Student: How does a binder hold on to a surface where aromatic and aliphatic side chains lie among charged ones? That is the problem at this site on a bacterial N-acetyl sugar amidotransferase.

The target sequence, possibly one domain of the protein, is: MKFCSNCVMPDTKPGIVLDDRGFCNACRTKEIKETIDWTARRKELDAIVDDIKAQNNPFYDCIVAVSGGKDSWYQAAVLAEEYGLKVLCVTLAAHVPTTEGIDNLNEMIKDLNVDHMKITIKPSVFRKIRQKCFLRQGEPNWAEHCAMFSSVVNTALIYDVPLVVWGEDIAFEFGGLQRAESKPSAIAINKSDLIKEKTIHDWLDDDISERDIFFYKYPDYQKLQDAGVKSIYLGHFLRWYGRQNYEFVKKRGFVGRRAGPLPGNFLDYDNIDEKLCEINIWFKYLKFGFWRATDQTCYDIWNDRMTRDEAVDIVNRLQGEFPGNDLNHFLRFHDITEEQFWETVEKFRNHDLWEKVGGEWKLKYQLEK

The starting minibinder, 76 residues long, is: MEINVAGLNVSSGELNYLFQEVIEIDDPQESIDRIVEVLPEVDEEELREYLSKMDKDDMVQFVFNLFVEKYTLEHY

Predicted starting complex, target first:
């Protein structure tokens, strides 16, 4: 496990590669972003919007997936207010929402004055699939992401909406298009094979039926093509920065977590809308030796808001915190015992990164200034 | 053919534009060349042979499936 010399990202994150300076490909994406003509990218977006408006759709021009988080509010605001598009907001409902998530989602709909659809998957099916994803793969949110994609895309087909708008291109922000001279980490290679079920159909068994996966199925592309449904990433056209998005929506009534940052978190406004997500993200720490504080401080380094030395201090202070306040919600929702939970934790702990010292698990590698 | 999608450097956003680009390309060989270019982590000779058996609709569906799979992994 090696750390970037410019930010704090480890080479254990899938797709991260260190160059001969010790710089990760995500830091090189920052350098590339300085060369992007964002004015030209904005004109490309303007042209797409003009084409959509020219269709004179009577009901909706575009769909935005919304969660009650800061980023989806910013996306909806840009499209509805700056571009004047007829926006339909779509939510795949959280089964264990926070009060902040509920309040922020409701305030966004009121503030933007947009139509909103909320899709709730049958609780027994949602539980059963999440439980299997957790116990088998250590990935309780994986199928949920399939359902989020499918619900948005199928809504576009049902209501004849010509445009789906996605937000941040996360893999681009972490250097997805950059090729570096690669010495693939043996740890990263082995971990890329942990996700064996690549489609929702791979989950069909005696316990999970074709009926159960209905809301998780996405259409064949031919249906989208025939309907003229297109999709874009807003982050391709606009310089994306979560803190900037937060500052924008804060002025409009968005509230961060009232109790302050979640365990392991530097910020009080990332993924605060529901109670099952933090344990899912904490499994990154078991598998790759980093999570929340590393991601949050890296974004601040890349946007010239934080020095590497400050980030090292924050990560070392916070990354070892366990999201224990969410554990009881997680166990109850997934219908698993605490024993099953900790057995799953040990099943997915990466022993190449972790060692037992004095009866406690510790990382073999220390982030240093 | 088995592709390690988590090991691809290409993003779901880039794959989203790639399958739309393949729709607009008339020459099947140009489509293959473009897909191979975007997926340098995949063995080129194996990928070219795999794609050479596809018509345009199959190639578009192949890239679209990579897009969906990458999208679901990125929220991991």
């Amino acid at each position: 496990m090696k750390f970037c010399s410019n930010c704090v990202m480890p080479d254990t994150k899938p797709g991260i590669v260190l160059d001969d300076r010790g710089f990760c490909n995500a830091c090189r994406t920052k350098e590339i972003k300085e060369t992007i003509d964002w004015t030209a990218r904005r004109k490309e977006l303007d042209a797409i919007v003009d084409d959509i408006k020219a269709q004179n759709n009577p009901f909706y021009d575009c769909i935005v997936a919304v969660s009650g988080g800061k980023d989806s509010w910013y996306q909806a605001a840009v499209l509805a207010e700056e571009y004047g598009l007829k926006v339909l907001c779509v939510t795949l409902a959280a089964h264990v929402p926070t009060t902040e998530g509920i309040d922020n989602l409701n305030e966004m709909i009121k503030d933007l004055n947009v139509d909103h659809m909320k899709i709730t998957i049958k609780p027994s099916v949602f539980r059963k699939i999440r439980q299997k994803c957790f116990l088998r793969q250590g990935e309780p949110n994986w199928a949920e992401h399939c359902a989020m994609f499918s619900s948005v895309v199928n809504t576009a087909l049902i209501y004849d909406v010509p445009l789906v708008v996605w937000g941040e291109d996360i893999a681009f922000e972490f250097g997805g298009l950059q090729r570096a001279e690669s010495k693939p980490s043996a740890i990263a290679i082995n971990k890329s094979d942990l996700i064996k079920e690549k489609t929702i159909h791979d989950w069909l068994d005696d316990d999970i039926s074709e009926r159960d996966i209905f809301f998780y199925k996405y259409p064949d592309y031919q249906k989208l093509q025939d309907a003229g449904v297109k999709s874009i990433y807003l982050g391709h056209f606009l310089r994306w920065y979560g803190r900037q998005n937060y500052e924008f929506v804060k002025k409009r009534g968005f509230v961060g977590r009232r109790a302050g940052p979640l365990p392991g978190n530097f910020l009080d406004y990332d993924n605060i809308d529901e109670k099952l997500c933090e344990i899912n993200i904490w499994f990154k720490y078991l598998k790759f030796g980093f999570w929340r504080a590393t991601d949050q401080t890296c974004y601040d380094i890349w946007n010239d808001r934080m020095t590497r030395d400050e980030a090292v201090d924050i990560v070392n202070r916070l990354q070892g915190e366990f999201p224990g306040n969410d554990l009881n919600h997680f166990l109850r929702f997934h219908d698993i015992t605490e024993e099953q939970f900790w057995e799953t934790v040990e099943k997915f702990r990466n022993h190449d990164l972790w060692e037992k010292v004095g009866g406690e698990w510790k990382l073999k590698y220390q982030l240093e200034k | 053919m088995e592709i390690n999608v988590a090991g691809l450097n290409v993003s779901s956003g880039e794959l989203n534009y790639l399958f739309q680009e393949v729709i607009e390309i008339d020459d099947p060989q140009e489509s293959i060349d473009r897909i191979v270019e975007v997926l340098p982590e995949v063995d080129e000779e194996e990928l070219r042979e795999y794609l050479s058996k596809m018509d345009k609709d199959d190639m578009v569906q192949f890239v679209f499936n990579l897009f969906v799979e990458k999208y679901t992994l990125e929220h991991y």

Tutor: In general, it has to cover nonpolar surface while leaving polar groups with either a partner or access to water. All structures and binding effects here are computed predictions, not experimental measurements.

Student: Take the starting design as the template, meaning the best design so far. Is the N9G variant a stronger binder?

Tutor: No, it is predicted to be weaker, so the template stays. Binder Asn9 sits in a loop, where glycine removes an amide and frees the backbone. Neither design can be placed reliably on the target, so contacts cannot explain the result.

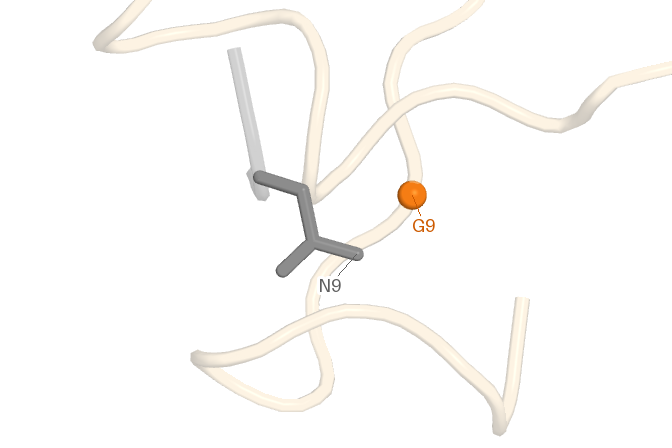
N9G, with the old binder overlaid on the new pose and no target residue near enough to draw; close-ups show old side chains in gray, new ones in orange and target residues in blue. Each close-up shows one of several predicted models, with close polar atoms joined by dashes; the text goes by what most predictions agree on, which may be fewer bonds.

Student: Which way does E69Y/Y76N shift affinity?

Tutor: Downward; predicted affinity drops, and both replacements are discarded. The binder trades an acid for an aromatic ring in helix 4, and its terminal ring for an amide. How it docks remains uncertain.

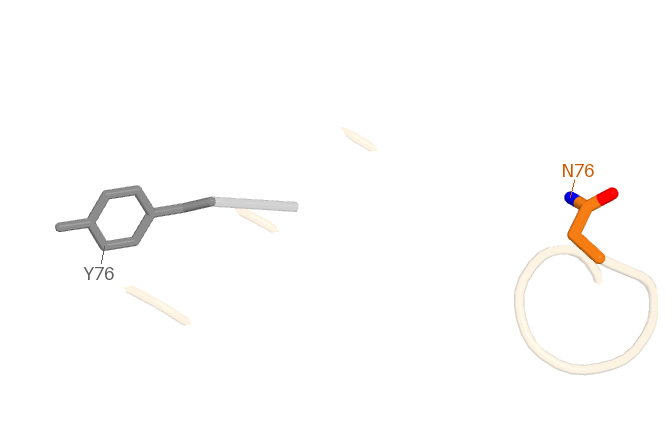
Y76N, with the old binder overlaid on the new pose and no target residue near enough to draw.

Student: Is G13M/N16H favourable for binding?

Tutor: No, it is modelled as unfavourable and is not kept. Both replacements add bulk to binder helix 1, but there is no trustworthy pose to interpret.

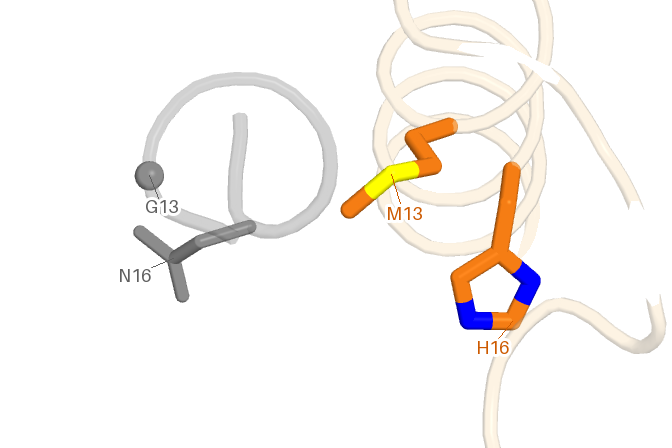
G13M/N16H, with the old binder superposed on the new pose and no target residue in drawing range.

Student: Would T72M count as affinity-maturing?

Tutor: No, it is expected to erode affinity, so Thr72 stays in binder helix 4. Methionine is longer and lacks threonine's hydroxyl, though neither side chain has dependable contacts to compare.

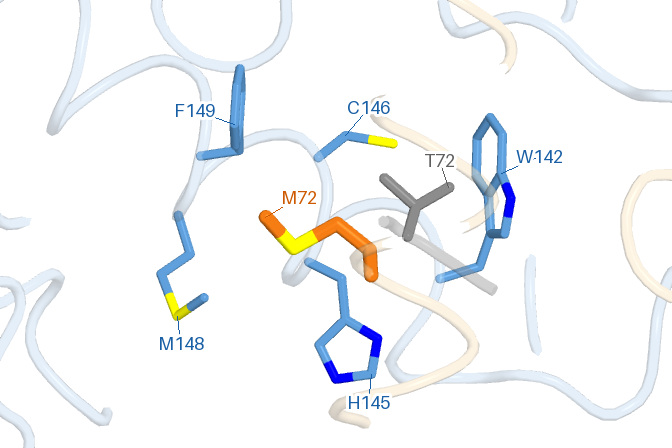
T72M with target Trp142, His145, Cys146, Met148 and Phe149.

Student: Does the binder attach better after N4S/E69Q/K70I?

Tutor: No, it is predicted to attach less well, and the template is unchanged. The binder's loop residue Asn4 shrinks, and helix 4 loses neighbouring opposite charges. Placement on the target is still unresolved.

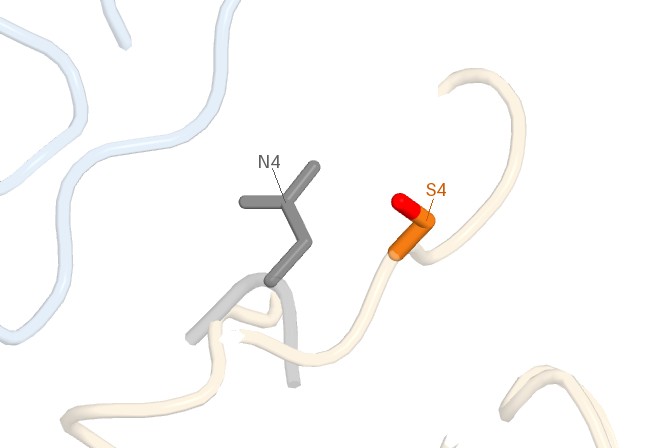
N4S, with the old binder overlaid on the new pose and no target residue close enough to show.

Student: How does Q61D affect the thermodynamic favourability of binding?

Tutor: It goes up greatly in the prediction, and this variant becomes the template. A credible pose now appears, with Asp61 of binder helix 4 resting against target Tyr218. That contact alone does not explain so large a gain.

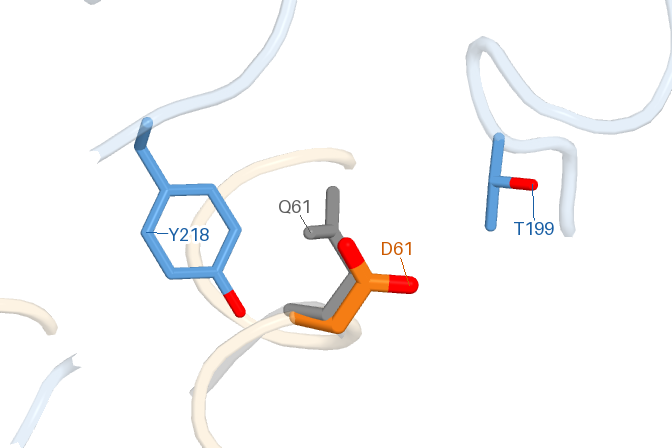
Q61D with target Thr199 and Tyr218, the old binder overlaid on the new pose.

Student: Is the N16F/F19L/K56L variant a stronger binder?

Tutor: Yes, it is predicted to be stronger, and all three replacements carry forward. In binder helix 1, Asn16 hydrogen-bonds to target Tyr233, whereas Phe16 gives up that bond and spreads across target Trp166, Ser231, Ile232 and Tyr233. Binder Leu19 keeps phenylalanine's contact with target Tyr218, and Leu56 in helix 4 keeps lysine's with target Tyr221.

Elsewhere, hydrogen bonds form to target Tyr221 and Trp142, while others to Asp169 and the Tyr233 backbone disappear. Better nonpolar coverage of the target's rings plausibly helps, but no replacement can be credited alone.

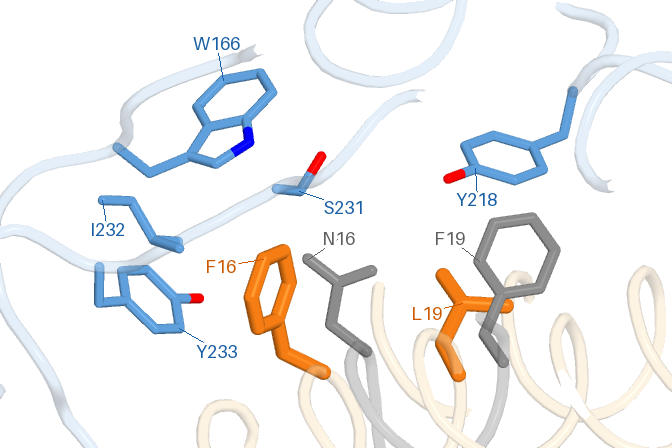
N16F/F19L with target Trp166, Tyr218, Ser231, Ile232 and Tyr233.

Student: In which direction does D57H move affinity?

Tutor: Upward; computed affinity rises, and His57 joins the template. Asp57 in binder helix 4 lies close to target Asp220, another negative charge. Histidine keeps the hydrogen bond to the target's Tyr221 backbone and settles against Asp220 and Tyr221. Relief of charge repulsion is a likely reason. The binder's Tyr76 also gains a hydrogen bond to target Asp295.

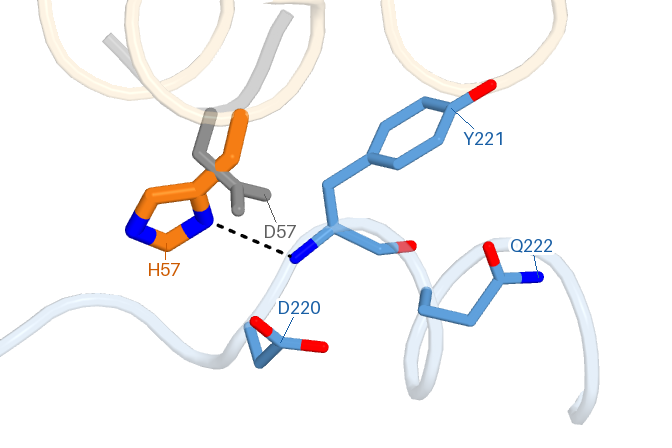
D57H with target Asp220, Tyr221 and Gln222.

Student: Is Y71A a favourable replacement?

Tutor: No, it is predicted to be unfavourable, so Tyr71 stays. From binder helix 4, its ring covers target His145, Met148 and Phe149, while alanine makes no lasting contact. Uncovering that largely nonpolar patch probably outweighs a new hydrogen bond from binder Asn65 to the target's Lys198 backbone.

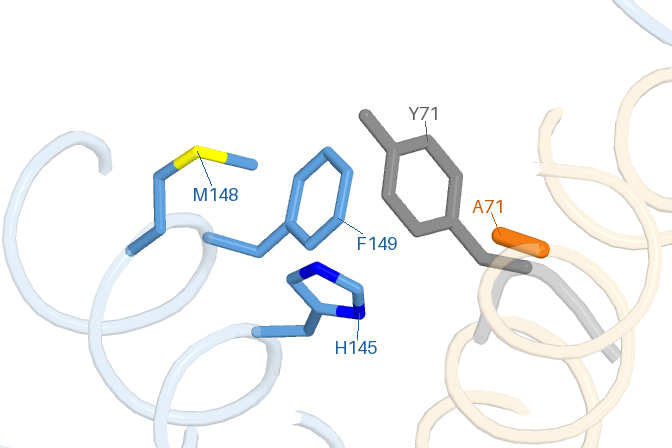
Y71A with target His145, Met148 and Phe149.

Student: Would H57N/D61Q mature affinity?

Tutor: Yes, it matures modelled affinity, giving a new template. Binder Asn57 preserves histidine's contacts with target Asp220 and Tyr221 without restoring a negative charge. Binder Asp61 by now only grazes target Tyr218, whereas Gln61 hydrogen-bonds to the backbone of Tyr218 and Pro219.

An amide can donate to backbone carbonyls as a carboxylate cannot, which may help, although the two replacements are not separated. Gln61 is also the starting residue, so its value appears to depend on its surroundings.

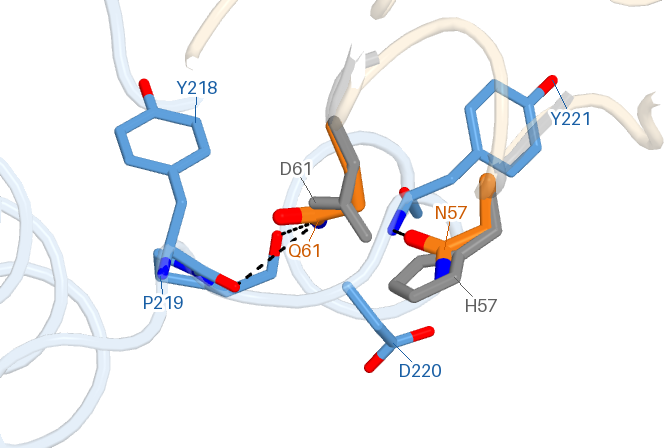
H57N/D61Q with target Tyr218, Pro219, Asp220 and Tyr221.

Student: After I23L/F67W/E74Q, does the binder attach better?

Tutor: No, it is expected to attach less well, and the template stands. In binder helix 1, Leu23 retains contact with target Leu224 and adds Tyr221 and Gln225. In helix 4, Trp67 stays on target Phe149 and hydrogen-bonds to Tyr233, while Gln74 leaves target Ile170 for the Pro14 backbone.

A salt bridge also forms elsewhere, but binder Tyr17 and Gln61 lose their hydrogen bonds to target Asp169 and Pro219, respectively. Those losses may matter, though the contacts do not clearly explain the decline.

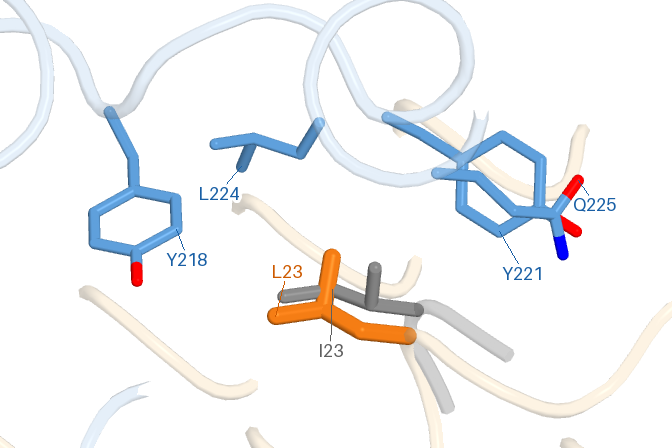
I23L with target Tyr218, Tyr221, Leu224 and Gln225.

Student: What does E69M/T72S do to the favourability of binding?

Tutor: It is essentially unaffected in the prediction, so neither replacement is adopted. In binder helix 4, Met69 keeps glutamate's contact with target Lys198 and also reaches Trp142 and Ile195. Binder Ser72 preserves threonine's hydrogen bonds to target His145 and Lys284 but loses packing against Glu139 and His145. The gains and losses may cancel.

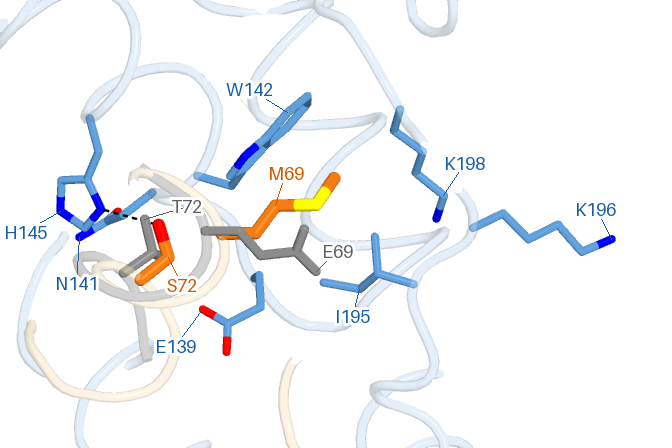
E69M/T72S with target Glu139, Trp142, His145, Ile195 and Lys198.

Student: Does L19N make a stronger binder?

Tutor: No, it is predicted to be far weaker, and Leu19 stays in binder helix 1. Leucine lies against target Tyr218; asparagine finds no stable contact, and the binder docks differently. Since phenylalanine also reaches that ring, a hydrophobic side chain here probably helps anchor the pose.

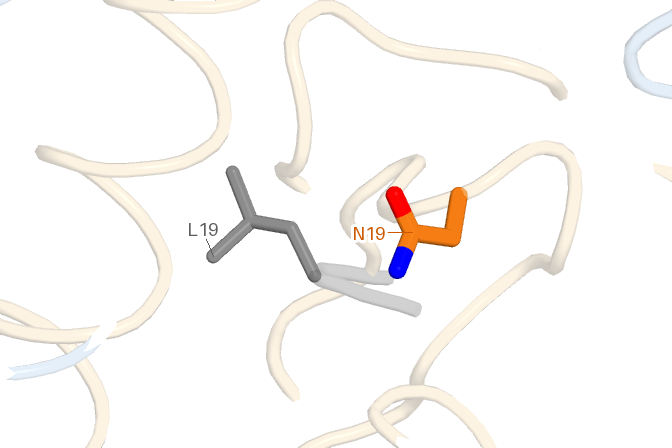
L19N, with the old binder overlaid on the new pose and no target residue near enough to draw.

Student: Which way does F16I/I25M/L73I shift affinity?

Tutor: Downward; predicted affinity drops, and the template is retained. Binder Ile16 touches target Tyr233 but lacks phenylalanine's reach to Trp166 and Ser231. At binder loop position 25, methionine loses the backbone hydrogen bond to target Tyr221. Ile73 in helix 4 meets target Pro14 as leucine does. Hydrogen bonds to target Asp169 and Pro219 also vanish. Reduced coverage may contribute, but the cost cannot be assigned to one replacement.

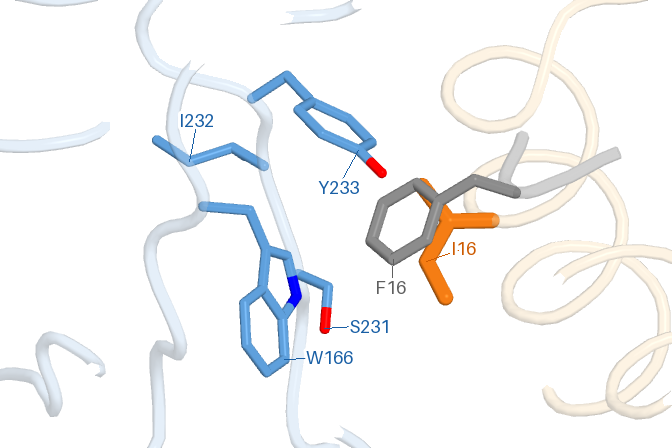
F16I with target Trp166, Ser231, Ile232 and Tyr233.

Student: Which design is best overall?

Tutor: The template reached with H57N/D61Q. It differs from the start by N16F/F19L/K56L/D57N and is predicted to bind far better, with a confidently modelled interface.

Its sequence is: MEINVAGLNVSSGELFYLLQEVIEIDDPQESIDRIVEVLPEVDEEELREYLSKMDLNDMVQFVFNLFVEKYTLEHY

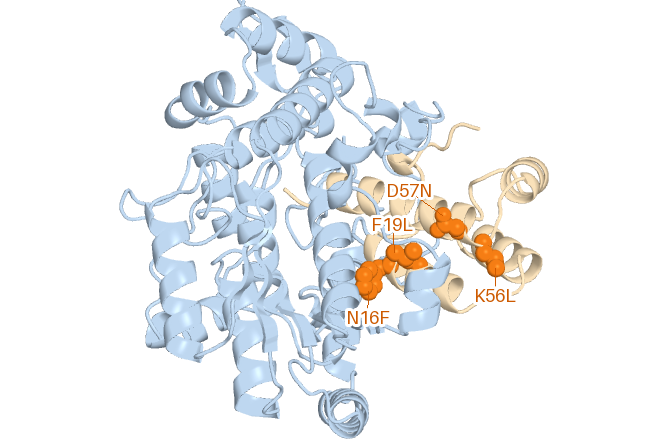
The whole final complex, with the target pale blue, the binder pale orange and side chains that differ from the start as orange spheres.

Student: What does this target want from a binder?

Tutor: The predictions favour hydrophobic cover for its aromatic patches: binder Phe16 across target Trp166 and Tyr233, Leu19 on target Tyr218, Leu56 on target Tyr221, and Tyr71 over target His145, Met148 and Phe149. Support is clearest for binder positions 19 and 71, each replaced alone.

They also favour neutral polar side chains at binder position 57, beside target Asp220, and, in this setting, at 61, where glutamine bonds to the target backbone. They argue against an acid at 57, a small polar residue at 19, or cutting away the ring at 71. Extra contacts alone do not guarantee better predicted binding.